Editing a nanobody against a MarR-type helix-turn-helix protein

The nanobody covered a mostly helical surface of its target, an HTH marR-type domain-containing protein from Pseudomonadota. The site took in a helix bearing phenylalanines and acidic side chains, the short loop after it, and the start of the next helix. All structures and outcomes described here were predicted by computation, and none was measured.

Target sequence: MHGDDSNGIDYSMLQSRLGYKLRRAQMVYFDVFFEACAQEGITPGLFSILAIIYHNPGLTQTAVSVALDVDRSAMVAAIDKLEGMEVVERRKSKNDRRSYALYLTEQGKAFTERLNRKVVAGEEAFTTFMKDGEKEWLLDLLDRIIRARRDG

Starting nanobody: QVQLQESGGGLVQAGGSLRLSCTTSGRTSSIYILSWFRQAPGEEREFVGAIYRSSGRAYYADSVKGRFTISRDNAKNTFYLQMNSLKTEDTAVYYCAAITLEDGNILKSDIYWGQGTQVTVSS

The predicted pose of the binder on its target:
Amino acid sequence: MHGDDSNGIDYSMLQSRLGYKLRRAQMVYFDVFFEACAQEGITPGLFSILAIIYHNPGLTQTAVSVALDVDRSAMVAAIDKLEGMEVVERRKSKNDRRSYALYLTEQGKAFTERLNRKVVAGEEAFTTFMKDGEKEWLLDLLDRIIRARRDG
Amino acid sequence: QVQLQESGGGLVQAGGSLRLSCTTSGRTSSIYILSWFRQAPGEEREFVGAIYRSSGRAYYADSVKGRFTISRDNAKNTFYLQMNSLKTEDTAVYYCAAITLEDGNILKSDIYWGQGTQVTVSS
Repeated sequence: MHGDDSNGIDYSMLQSRLGYKLRRAQMVYFDVFFEACAQEGITPGLFSILAIIYHNPGLTQTAVSVALDVDRSAMVAAIDKLEGMEVVERRKSKNDRRSYALYLTEQGKAFTERLNRKVVAGEEAFTTFMKDGEKEWLLDLLDRIIRARRDG
Repeated sequence: QVQLQESGGGLVQAGGSLRLSCTTSGRTSSIYILSWFRQAPGEEREFVGAIYRSSGRAYYADSVKGRFTISRDNAKNTFYLQMNSLKTEDTAVYYCAAITLEDGNILKSDIYWGQGTQVTVSS
């Protein structure tokens, strides 16, 4: 259980803290994301790579690394796994023969779209309690929190 | 990293029961979810069910709900698939797979697979 108070413990001081609420909410969202990925035999990290390549065909491994803040050796291992699953392919870059550009295969596009539909469905099922506009408002607040530390 | 080994497969008559084990070793505390999959010859791998290592909450594919139960014993680093009311359609190689999470960072997730164990359900 990720933080319900059915256990009789008084969380009053903690539940007024943004950091506590954010961590508790993140853990619930991880469950939703992990469940979709587990059903398809893939990790959330690997799915995130597929999602980036899906919208940005032709990126190098280095560019994907930077986009997701993943170290280079971990990215190489991840791309090797995705290539072994036949969902990603490497093609030599015309502008830099020492680098590879990344593309989804046709199987990879279909797989990514299917997995995204499961992730979206899981999120929608989880957030049915939200009133009109609340999701967008929450996303805006979270974005502002993220930017405040980055700019500060 | 994490290593997985399935055991407990074999031949069983329809209507019977069988219990599979997935013994884990290595950095087992990093396992977030353990899943069971199966693959029949000429078919794609099919999700069977999964269990969260910490909480023990489990969930299942519709095709096995009510017949299969997943459990774990964290002290023994072992996960179980109890299969009851077996049907010939359950014949497959069964694999366990572990998804790991490092530092609470979703981008540091990995998946590890076992070698599989054969289950054959005869009519």

Residues are numbered sequentially along each chain, not by an antibody scheme. In the starting model, the binder's CDR1 and CDR2 loops lay along target D31, F34, E35 and A38, while its framework met target A38, Q39 and G41. CDR3 reached from target F30 and F34 across T43, P44 and G45 to L68 and K81. Each variant was made from and compared with the reference, meaning the best design so far, which at first was the starting nanobody.

1. Changing Y to W at position 32, in CDR1, gave a prediction that was, in short, far worse. The tyrosine had hydrogen-bonded to target D31 and rested against target F34. With tryptophan, the binder could not be placed reliably on the target. Tryptophan is still aromatic but is larger and has no hydroxyl, so either a poor fit or the loss of that bond may have been responsible.

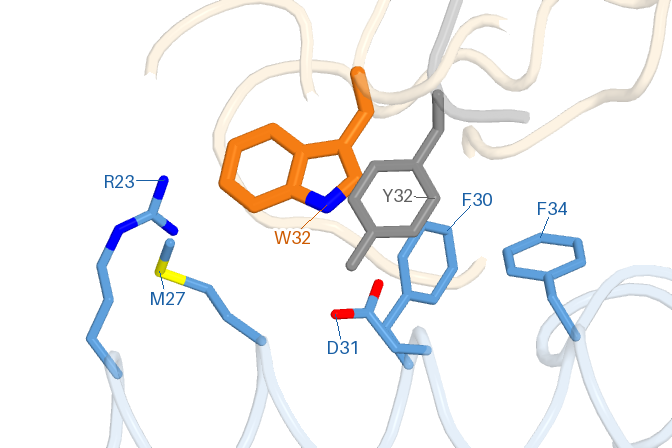
Y to W at binder position 32, with the old side chain in gray, the new one in orange, and target residues including F30, D31 and F34 in blue. These views use one predicted model apiece and draw its polar contacts as dashes; only those that persist from model to model count as bonds in the text.

2. With S to R at position 109, in CDR3, predicted binding suffered greatly. The serine had sat against target T43 and hydrogen-bonded to the backbone of target G45. The variant gave no dependable model of the complex. A serine so near the target's main chain probably left too little room for a long, charged replacement.

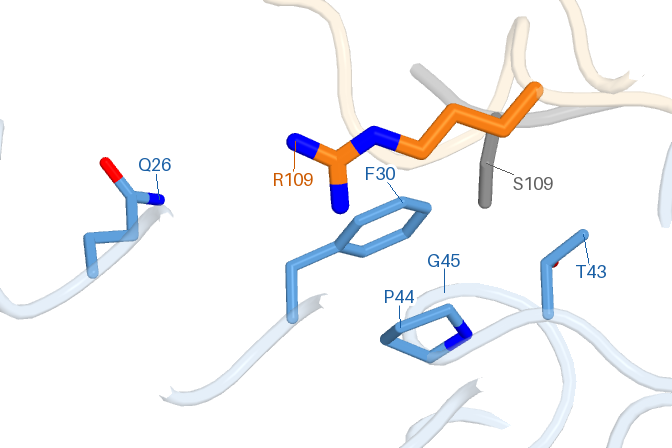
S to R at binder position 109, with target T43, P44 and G45.

3. The variant with I to D at position 99, in CDR3, was predicted to be a much weaker binder than the reference. The isoleucine had made nonpolar contact with target F34 and A38, and with aspartate the binding arrangement became uncertain. Burying a carboxylate there would probably strip it of water without offering a polar partner in return.

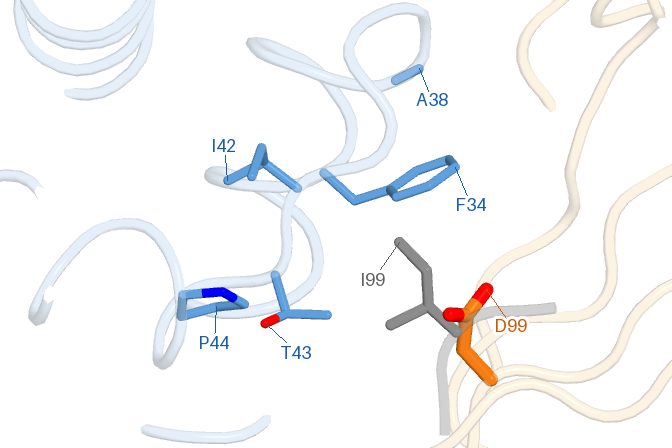
I to D at binder position 99, with target F34, A38 and T43.

4. Changing L to K at position 101, in CDR3, had little effect on predicted binding, and the edit was not kept. Leucine had touched target F30 and F34, whereas lysine retained only F34. Elsewhere, binder F47 lost contact with target A38, and binder I106 and S109 lost their hydrogen bonds to target G45. The lysine's hydrocarbon stem may have partly stood in for leucine, but the contacts do not explain why these losses cost so little.

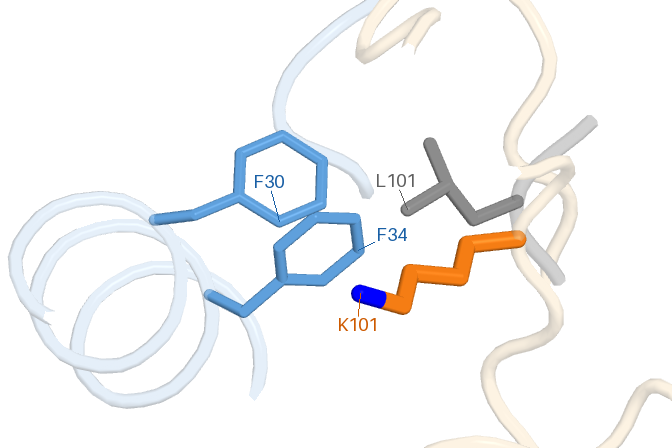
L to K at binder position 101, with target F30 and F34.

5. Changing I to N at position 106, in CDR3, made the binder far inferior to the reference in the prediction. The isoleucine had nestled among target F30, F33, F34 and P44, while its backbone hydrogen-bonded to that of target G45. No trustworthy placement emerged with asparagine, whose polar amide was presumably a poor match for this cluster of nonpolar rings.

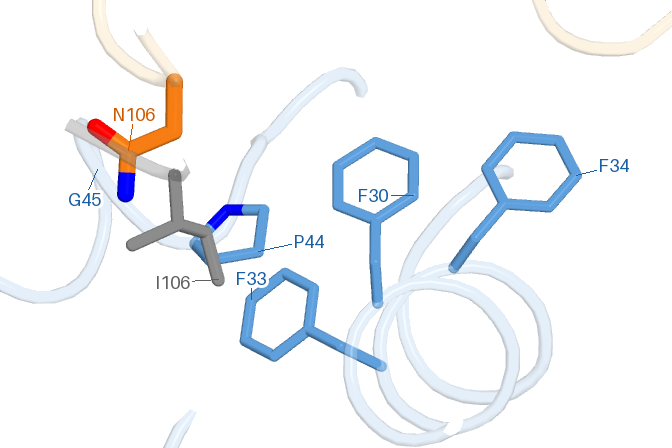
I to N at binder position 106, with target F30, F33, F34, P44 and G45.

6. For Y to N at position 32, the computed verdict was, in a word, worse. The tyrosine's contacts with target D31 and F34 gave way to a complex too uncertain to interpret. Asparagine can form hydrogen bonds, but it is short and has no ring. Together with the tryptophan result, this suggested that the site favored tyrosine's particular combination of ring, reach and hydroxyl.

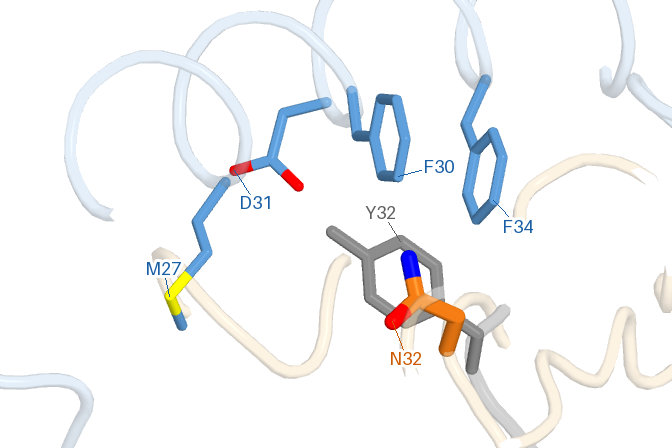
Y to N at binder position 32, with target M27, F30, D31 and F34.

7. With Y to R at position 52, in CDR2, modelled binding suffered. The tyrosine had lain against target D31 and E35, hydrogen-bonding to the backbone of D31 and to E35. Arginine might seem a natural partner for these acids, yet the variant could not be positioned with confidence. The shape of an aromatic ring may have mattered more here than complementary charge.

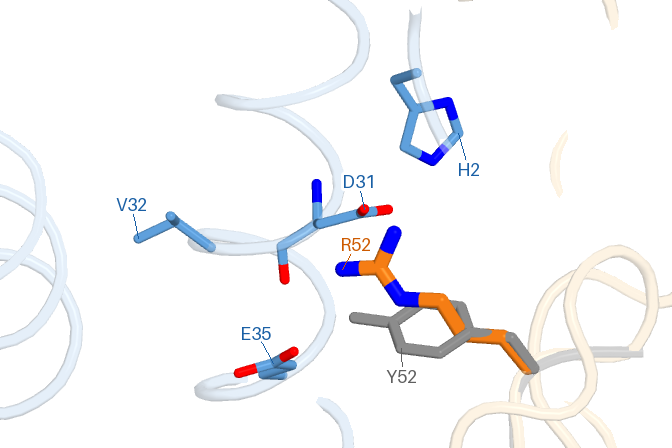
Y to R at binder position 52, laid onto the earlier design's pose, with target D31, V32 and E35.

8. The variant with Y to F at position 59, in CDR2, was predicted to be a stronger binder, and it became the reference. Both rings leaned on target E35, so the contacts do not explain the gain. The tyrosine hydroxyl had made no hydrogen bond to the target, so removing it sacrificed no evident interaction.

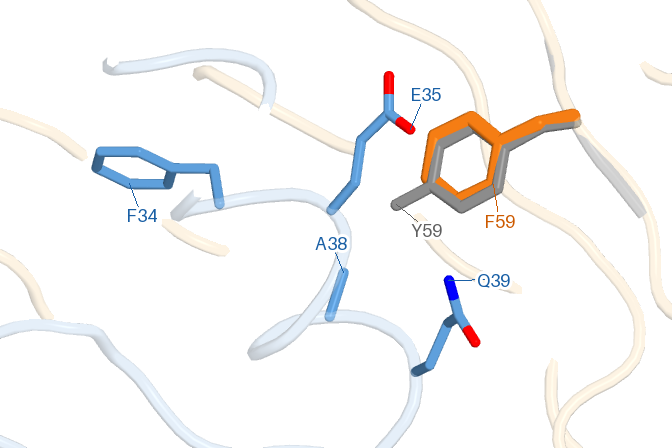
Y to F at binder position 59, with target E35, A38 and Q39.

9. Changing S to V at position 35, in CDR1, improved predicted binding, and the edit was carried forward alongside F59. Serine had only grazed target A38, whereas valine fitted against it. A small, branched hydrocarbon probably filled the space beside the alanine's methyl group better. The gain came despite lost contacts of binder I33 and S109 with target F34, and of binder Y52 with target E35.

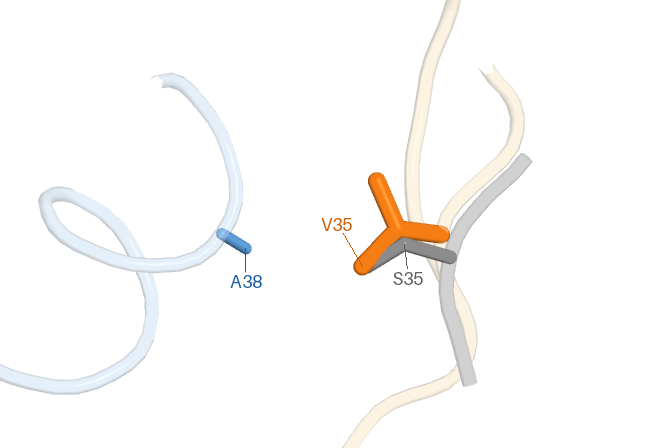
S to V at binder position 35, with target A38.

10. Changing G to W at position 104, in CDR3, left expected binding on par with the reference, so glycine stayed. The glycine had scarcely reached target F30, while tryptophan lay against both F30 and M27. The added contact brought no clear benefit, perhaps because this position was peripheral to the interface.

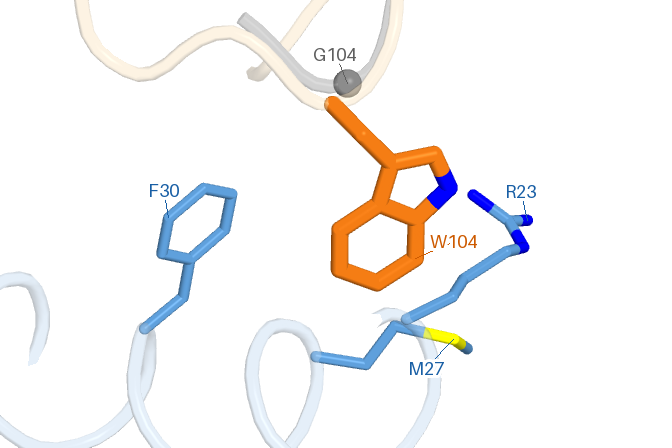
G to W at binder position 104, with target R23, M27 and F30.

11. For Y to F at position 52, the prediction was, in a word, better, and F52 joined V35 and F59 in the reference. Phenylalanine gave up the hydrogen bond to the backbone of target D31 but stayed against that residue, and binder Y32 gained packing contacts with target F30 and D31. Read alongside the arginine variant, this suggested that the ring was the useful part, and that removing the hydroxyl may have let neighboring residues settle closer.

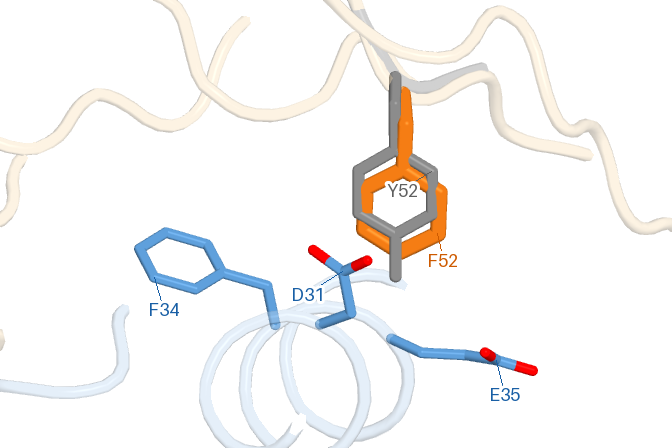
Y to F at binder position 52, with target D31, F34 and E35.

12. With I to L at position 111, in CDR3, predicted binding was essentially unaffected, and the reference stood. Isoleucine had pressed against target G41 and T43, which leucine merely brushed, and binder I106 lost its contact with target P44. This part of the target loop apparently tolerated a looser fit from a similar hydrophobic side chain.

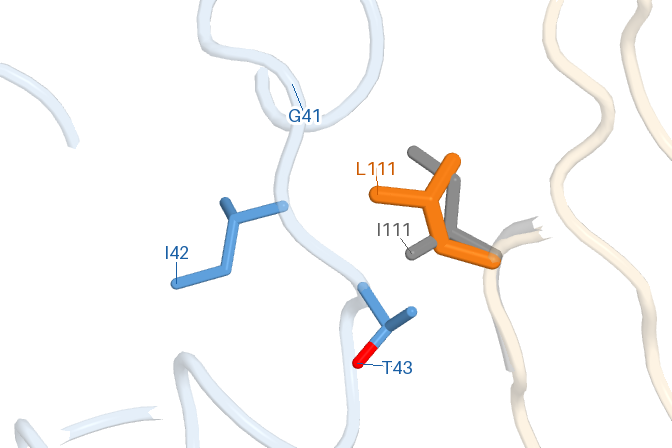
I to L at binder position 111, with target G41, I42 and T43.

13. The variant with S to V at position 109 was computed to be a far weaker binder. In the reference, serine hydrogen-bonded to the backbone of target G45. With valine, no reliable complex was obtained. Valine is only modestly larger, but it is branched and lacks a hydroxyl, so crowding, loss of the bond or both could account for the result.

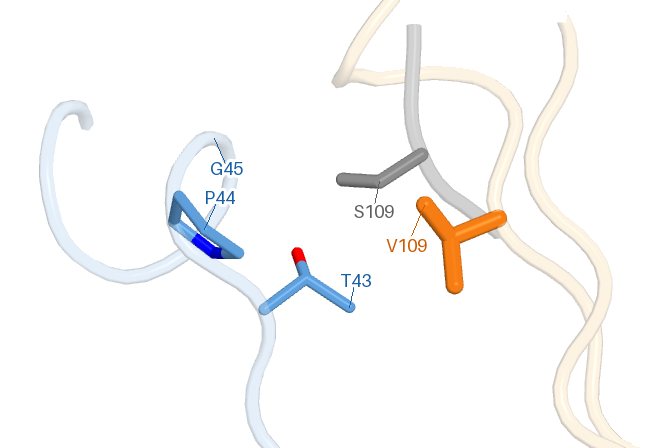
S to V at binder position 109, with target T43, P44 and G45.

14. Changing V to W at position 35 sharply weakened predicted binding, and valine was retained. Tryptophan exchanged the contact with target A38 for contacts with target F34 and G41. Binder F59 newly reached target A38 and binder L107 reached target G45, but binder Y32, I33 and F37 lost their packing against target D31, A38 and G41, respectively. The bulky ring seems to have shifted the interface, implying a space that serine underfilled and tryptophan overfilled.

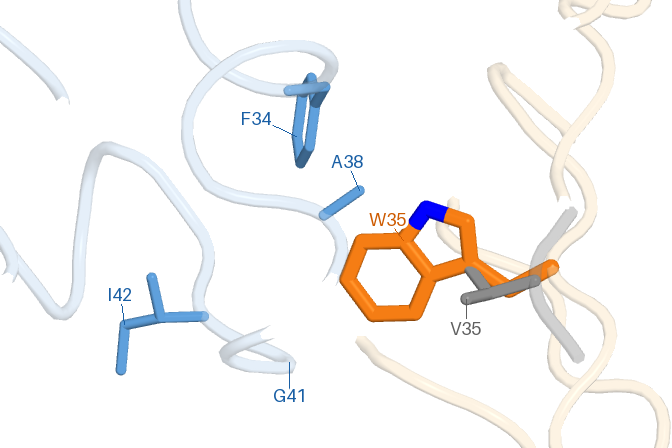
V to W at binder position 35, with target F34, A38 and G41.

15. Changing S to I at position 109 made the binder far inferior to the reference in modelled binding. Isoleucine has no hydroxyl to replace the serine's bond to the backbone of target G45, and the binder's placement was again unresolved. Arginine, valine and isoleucine had now all fared badly here, pointing to a need for small size, a well-placed hydroxyl or both.

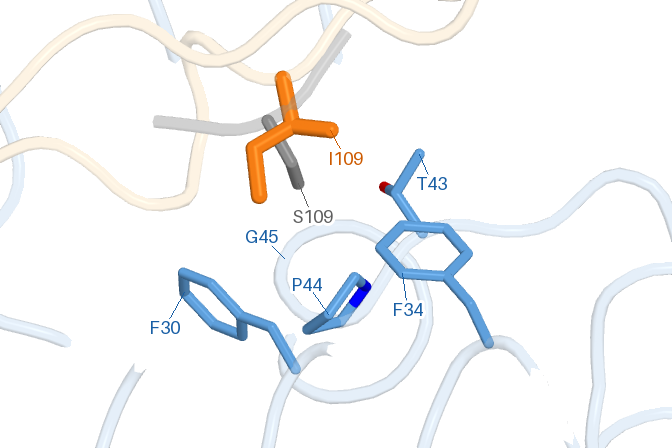
S to I at binder position 109, with target F34, T43, P44 and G45.

16. The predicted effect of G to E at position 104 was, in a word, neutral, and the edit was not adopted. In place of glycine's marginal contact with target F30, glutamate formed a salt bridge with target R23. Such pairs often yield little when water competes for both charges. As with tryptophan, the result was consistent with a tolerant position at the rim.

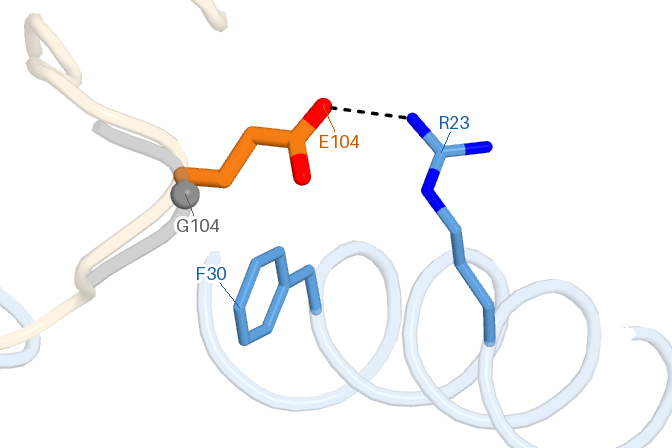
G to E at binder position 104, with target R23 and F30.

17. With F to N at position 59, computed binding was about the same, and phenylalanine remained. The ring had contacted target E35 and Q39. Asparagine lost Q39 but stayed against E35 and hydrogen-bonded to it. The polar bond may have offset the smaller contact surface, a contribution that the original tyrosine's hydroxyl had not made.

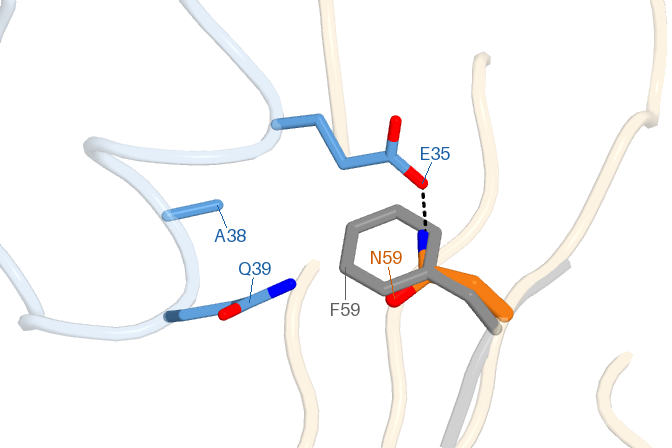
F to N at binder position 59, with target E35, A38 and Q39.

The best design overall carried three edits: S to V at position 35, Y to F at position 52 and Y to F at position 59. It was predicted to bind far better than the starting nanobody, and its interface was modelled with confidence.

Final nanobody: QVQLQESGGGLVQAGGSLRLSCTTSGRTSSIYILVWFRQAPGEEREFVGAIFRSSGRAFYADSVKGRFTISRDNAKNTFYLQMNSLKTEDTAVYYCAAITLEDGNILKSDIYWGQGTQVTVSS

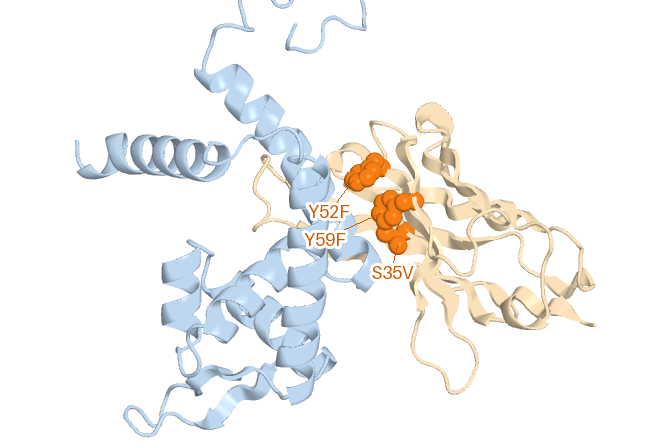
The whole final complex, with the target in pale blue, the binder in pale orange, and the side chains that differ from the start as orange spheres.

Against this target, the predictions favored a binder that covered the nonpolar patch of F30, F33, F34, A38 and P44 with well-fitted hydrophobic side chains. Binder I99 and I106 appeared central to that cover, and valine suited position 35 better than the smaller serine or the much larger tryptophan. Beside the patch, the predictions favored binder Y32, hydrogen-bonded to target D31, and binder S109, hydrogen-bonded to the backbone of target G45. Along the acidic side of the helix, phenylalanine was preferred to tyrosine at binder positions 52 and 59, with asparagine about as good at 59. Salt bridges from binder R57 to target E35 and from binder D110 to target K81 were present in both the starting and final models, but no variant tested their value.

The predictions argued against aspartate at binder position 99, asparagine at 106, anything as large as valine at 109, tryptophan at 35, tryptophan or asparagine at 32, and arginine at 52 despite the nearby acids. Binder positions 101, 104 and 111 tolerated the edits tried but gained nothing clear from them, even where new contacts formed. The predicted gains all came from small adjustments to side chains that already faced the target helix.